# Nanobody replacements against a molybdopterin synthase sulfur carrier subunit

Target, a bacterial molybdopterin synthase sulfur carrier subunit: MMSKIRTTIKFFASMKDAIGERERTVLLPEGSNVDYILKDLKNQYPKLAKMIDCSFIALNEEYALKHTLLKEGDSLAIIPPVSGG

Starting nanobody, numbered sequentially along the chain: QVQLQESGGGLVQAGGSLRLSCAASGNTDDIGPMGWYRQAPGKERELVASISVIGLPRYADSVKGRFTISRDNAKNTVYLQMNSLKPEDTAVYYCAAMRFDDGDRSSLDESSYDYWGQGTQVTVSS

Every structure and binding outcome here was computed, and nothing was measured.

## CDR2 and its neighboring loops

The first candidate combined I31T and I54L. In CDR1, I31 only grazed target Y36, while I54 in CDR2 sat among target I9, V26, I37, D40 and L41. With these replacements, affinity was predicted to increase, and both were carried forward. T31 still grazed Y36, and L54 kept the same neighbors except V26, including a backbone hydrogen bond to target D40. Leucine suits such a greasy patch, but the contacts did not explain the gain.

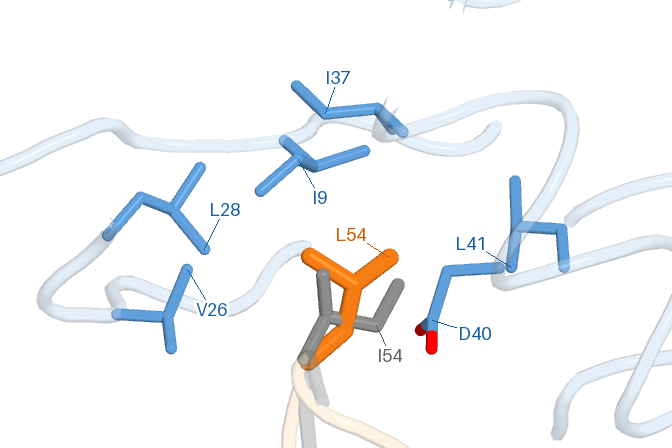
I54L near target I9, V26, I37, D40 and L41, with the old side chain gray, the new one orange and target residues blue. In every panel, a dashed line is a polar contact in that particular model; some don't hold up in repeat predictions, and the text doesn't count them.

Next came P57L and R105N. The backbone of P57 hydrogen-bonded to target Y45, and R105 in CDR3 brushed target N43. The predicted change from the best design so far was a large decrease in binding. L57 kept the bond, but N105 had no lasting contact and the binder shifted. Proline's rigidity may have helped shape CDR2, though either replacement could have been responsible.

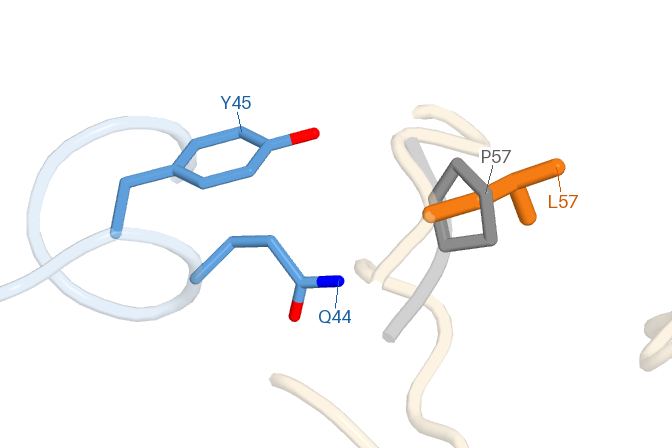
P57L beside target Q44 and Y45.

F100N and S106T changed CDR3, where F100 rested on target Y36 and S106 lightly touched target N43 and P46. This sequence was predicted to bind more loosely. Neither new residue held a contact and the pose moved, plausibly in part because asparagine could not replace the ring-to-ring packing.

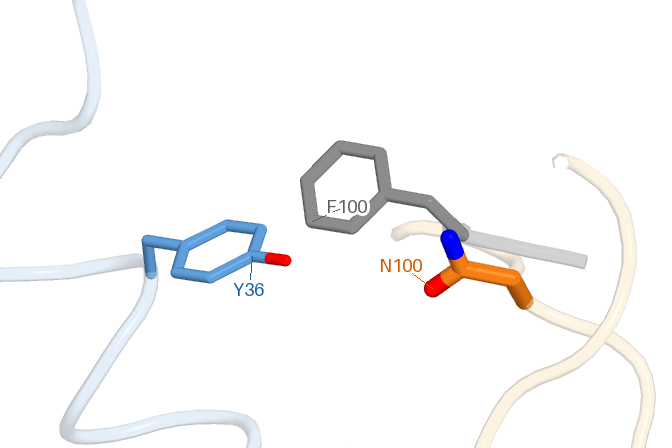
F100N next to target Y36.

P33D and L56Y followed. P33 in CDR1 skimmed target D40 and N43, while L56 lay against target I19, R24 and Y45 and made a backbone hydrogen bond to target Q44. After these replacements, the binder was expected to bind much more weakly. Y56 gained hydrogen bonds to target E21 and R24, but both it and binder S50 stopped bonding to Q44. D33 also put a negative charge near target D40, so repulsion may have contributed.

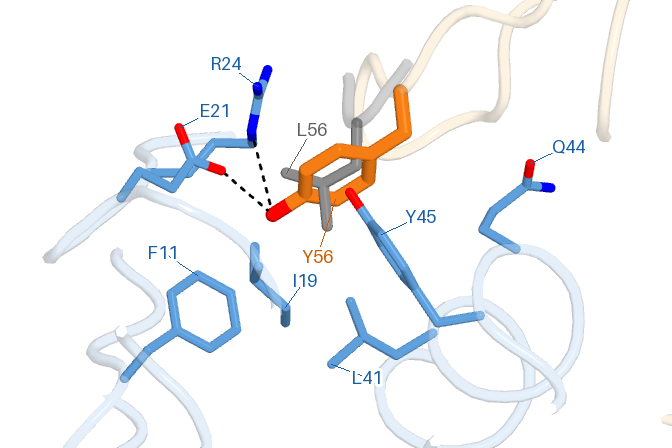
L56Y among target I19, E21, R24, L41, Q44 and Y45.

## Around target D40 and Q44

Another candidate paired S50D with D102L. In CDR2, S50 hydrogen-bonded to target Q44 through both backbone and side chain, and D102 in CDR3 just reached target K39. Affinity was predicted to fall sharply. L102 found target Y36, but D50 lost the backbone bond, the binder moved, and its L54 no longer bonded to target D40. The extra charge at 50 may have disturbed a closely fitted polar site.

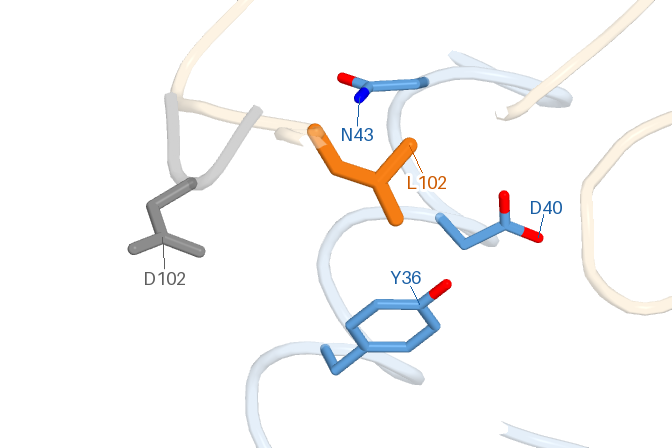
D102L near target Y36, D40 and N43, with the old binder laid onto the new pose.

L54R and D102Y replaced the leucine nestled against target I9, I37 and L41 and the aspartate near target K39. The computed effect on binding was a large loss. No reliable complex emerged, so the new contacts were unknown. Forcing a charged arginine among hydrocarbon side chains was the likeliest problem.

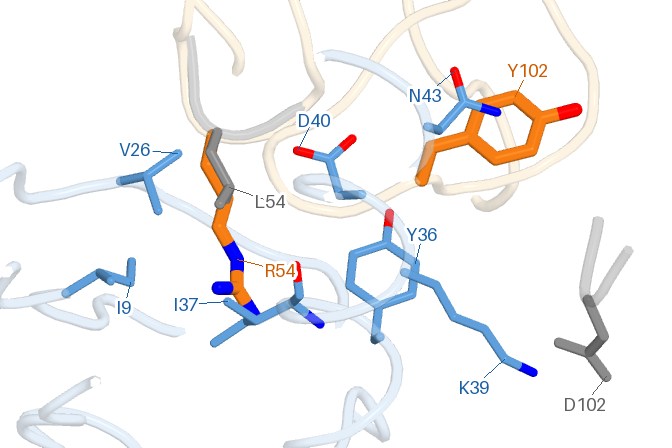
L54R and D102Y laid onto the earlier design's pose, near target I9, I37, K39 and D40.

S50T and R58S altered the serine bonded to target Q44 and the CDR2 arginine lying along target Q44 and Y45. The resulting sequence was modelled as a looser binder. T50 lost the backbone bond, and S58 scarcely reached Q44. Serine was probably too short to cover the surface that arginine had.

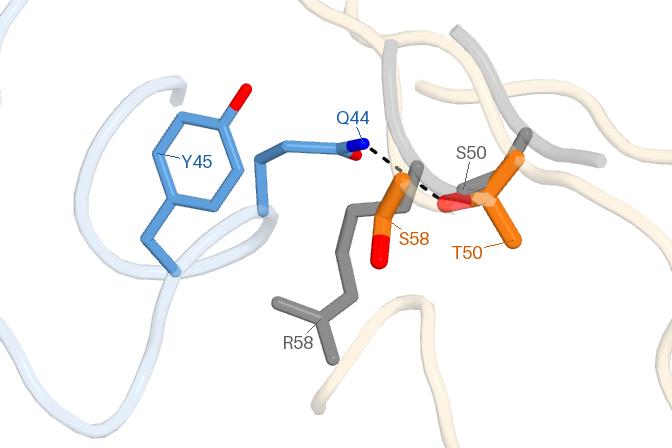
S50T and R58S beside target Q44 and Y45.

S52K and R58E came next. S52 in CDR2 hydrogen-bonded to target D40 and touched target Q44, which R58 also contacted. Following these changes, the binder was predicted to bind far more weakly, and it could not be placed with confidence. Lysine might seem a natural partner for D40, but it may have been too long for the space, and the charge reversal at 58 was another suspect.

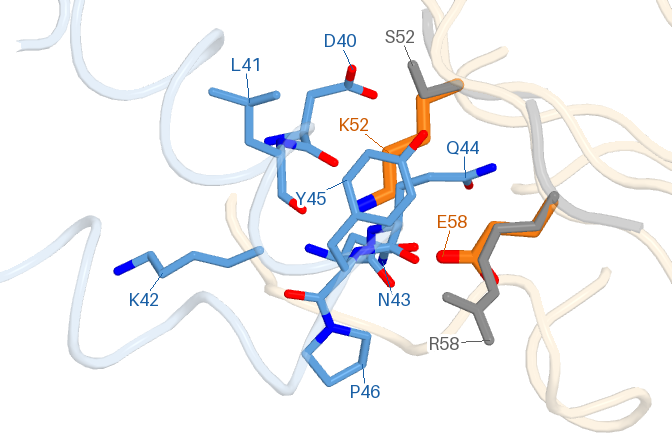
S52K and R58E laid onto the earlier design's pose, near target D40, Q44 and Y45.

## Position 56 and CDR3

L56F was tried with F100N, replacing the leucine against target I19, R24 and Y45 and the ring on target Y36. Affinity was predicted to rise, and this became the best design so far. F56 kept leucine's contacts and also reached target I9, F11 and L41, while N100 made no stable contact. Since F100N had appeared in a weaker candidate, fuller packing by F56 was the likely source of the gain. Unlike tyrosine, phenylalanine had no hydroxyl to satisfy, and it kept the backbone bond to target Q44.

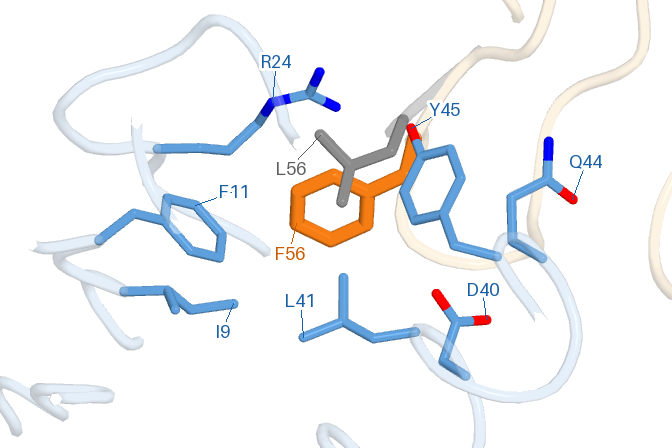
L56F among target I9, F11, R24, L41 and Y45.

R99I and L108Y were both in CDR3, where R99 had no regular target partner and L108 leaned on target P46. Predicted binding stayed about the same, and neither was kept. I99 remained out of contact, Y108 lay against target N43 and Q44, and binder S107 lost its hydrogen bond to Q44. The gains and losses may have cancelled.

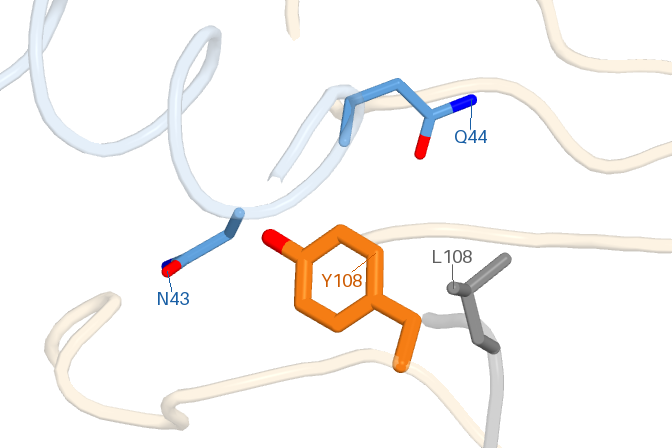
L108Y near target N43 and Q44, with the old binder laid onto the new pose.

N100F and L108V changed the unengaged asparagine and the leucine on target P46. This sequence was predicted to bind more tightly and took over as the best design so far. The restored F100 covered target Y36, K39 and D40, V108 stayed on P46, and binder R58 settled against target Q44 and Y45. The returning ring was a plausible cause, though its effect was not separated from valine's.

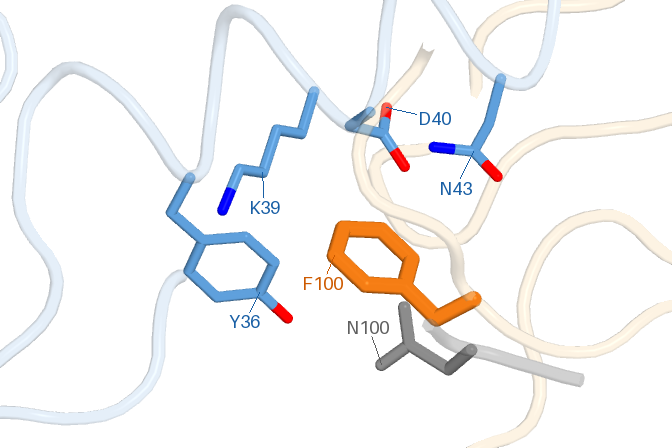
N100F near target Y36, K39 and D40, with the old binder laid onto the new pose.

## Along the target helix from K39 to Y45

S50H and D102E replaced the serine bonded to target Q44 and an aspartate that now formed a salt bridge with target K39. With these in place, much weaker binding was expected. H50 hardly touched Q44, E102 lost the bridge, and the pose changed. Like aspartate and threonine, histidine may have been too bulky for position 50, and keeping the charge at 102 did not preserve the pairing.

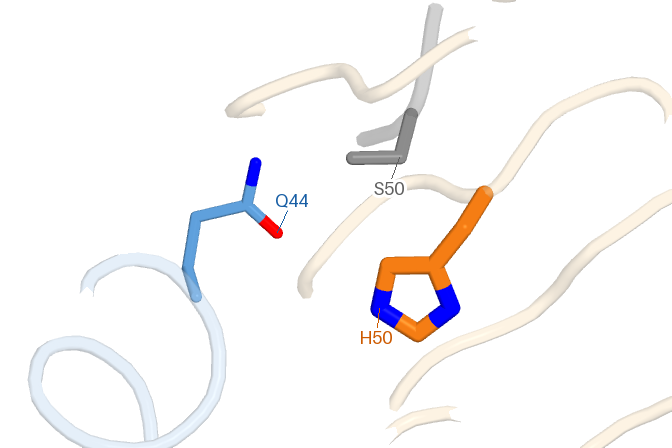
S50H beside target Q44.

S52T and D101G involved the serine bonded to target D40 and a CDR3 aspartate with a backbone hydrogen bond to target N43. Affinity was predicted to drop steeply. T52 kept its bond, but G101 disengaged and binder R105 lost its own bond to N43. Glycine may have made CDR3 too flexible to hold those contacts.

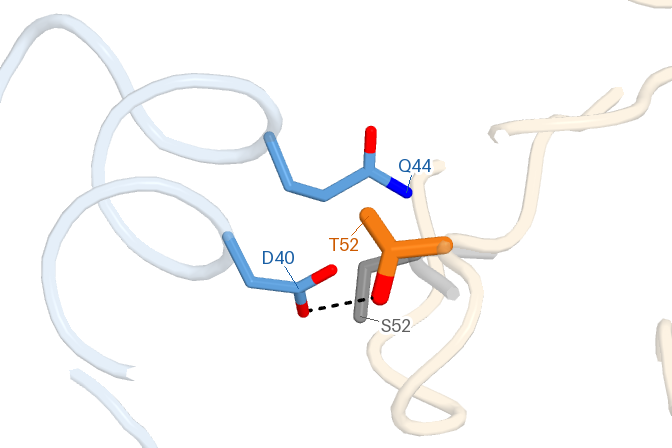
S52T beside target D40 and Q44.

In the candidate with R105Q and S106R, the outgoing arginine had hydrogen-bonded to target N43 and the serine had grazed target P46. The modelled change was a large decrease in binding. Q105 lost contact, and R106 still only grazed P46. Both shorter amides tried at 105 failed to engage, suggesting that arginine's reach mattered.

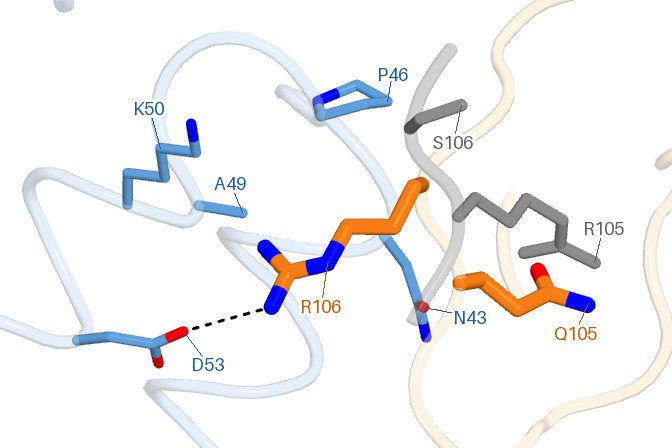
R105Q and S106R near target N43, P46 and A49.

I51L in CDR2 and M98L in CDR3 changed residues that only brushed target Q44 and N43, respectively. The sequence was predicted to bind far more loosely. L51 stayed marginal, L98 lost contact, and the binder shifted, taking its R58 off target Y45 and its F100 off target K39. The old residues may have supported the loops from within.

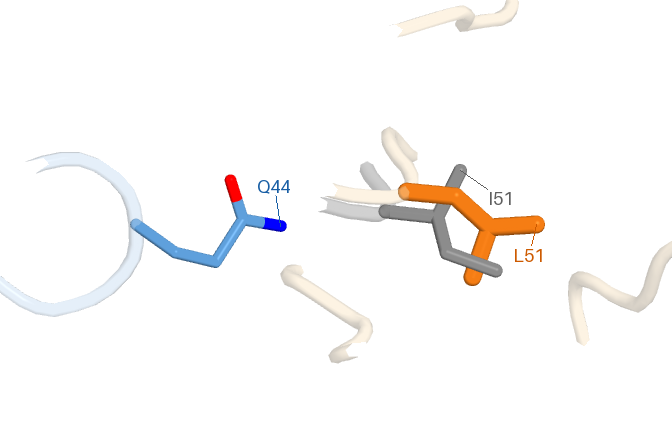
I51L near target Q44.

F56R and P57G replaced the ring set against target I9, F11, I19 and L41 and the proline whose backbone bonded to target Y45. Afterward, the binder was expected to bind much more weakly, and no dependable pose was found. A charge in the hydrophobic pocket, close to target R24, and a floppier CDR2 could both have hurt.

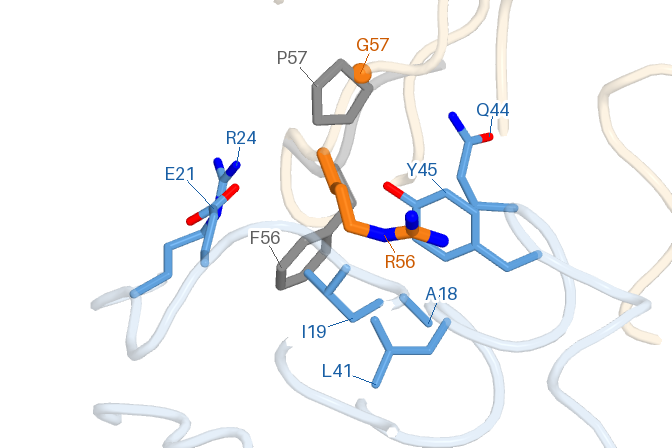
F56R and P57G laid onto the earlier design's pose, near target I19, R24, L41 and Y45.

## What this target wants from a binder

The best design overall came from the N100F and L108V candidate and differed from the start by I31T, I54L, L56F and L108V. It had a confidently modelled interface and far stronger predicted binding.

Final sequence: QVQLQESGGGLVQAGGSLRLSCAASGNTDDTGPMGWYRQAPGKERELVASISVLGFPRYADSVKGRFTISRDNAKNTVYLQMNSLKPEDTAVYYCAAMRFDDGDRSSVDESSYDYWGQGTQVTVSS

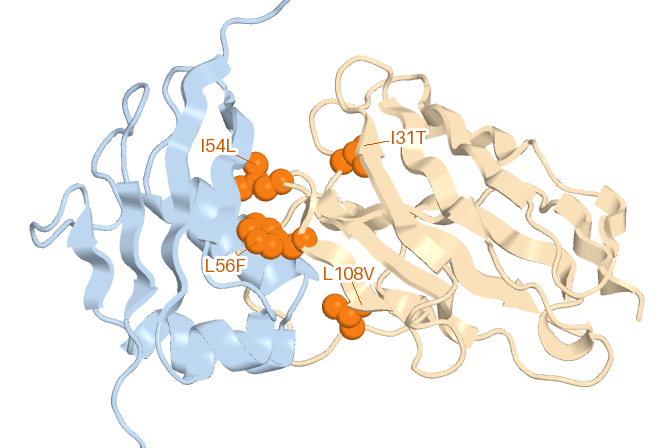
The final complex, with the target pale blue, the binder pale orange and side chains that differ from the start as orange spheres.

The predictions favored an interface carried by CDR2, with hydrophobic side chains at binder positions 54 and 56: leucine against target V26, L28 and I37, and phenylalanine against target I9, F11, I19, L41 and Y45. Around these, they favored small serines at 50 and 52 to bond with target Q44 and D40, proline at 57, and a long arginine at 58.

In CDR3, they favored F100 on target Y36, D102 paired with target K39, and D101 and R105 bonded to target N43. Position 108 appeared more tolerant, with valine on target P46 in the best design.

Because replacements came in pairs, individual blame remained an inference. Still, the predictions argued against charges at binder positions 54 and 56, an acid at 33 near target D40, larger residues at 50 and 52, and glycine at 57 or 101. Even conservative changes at the barely contacting positions 51 and 98 looked risky.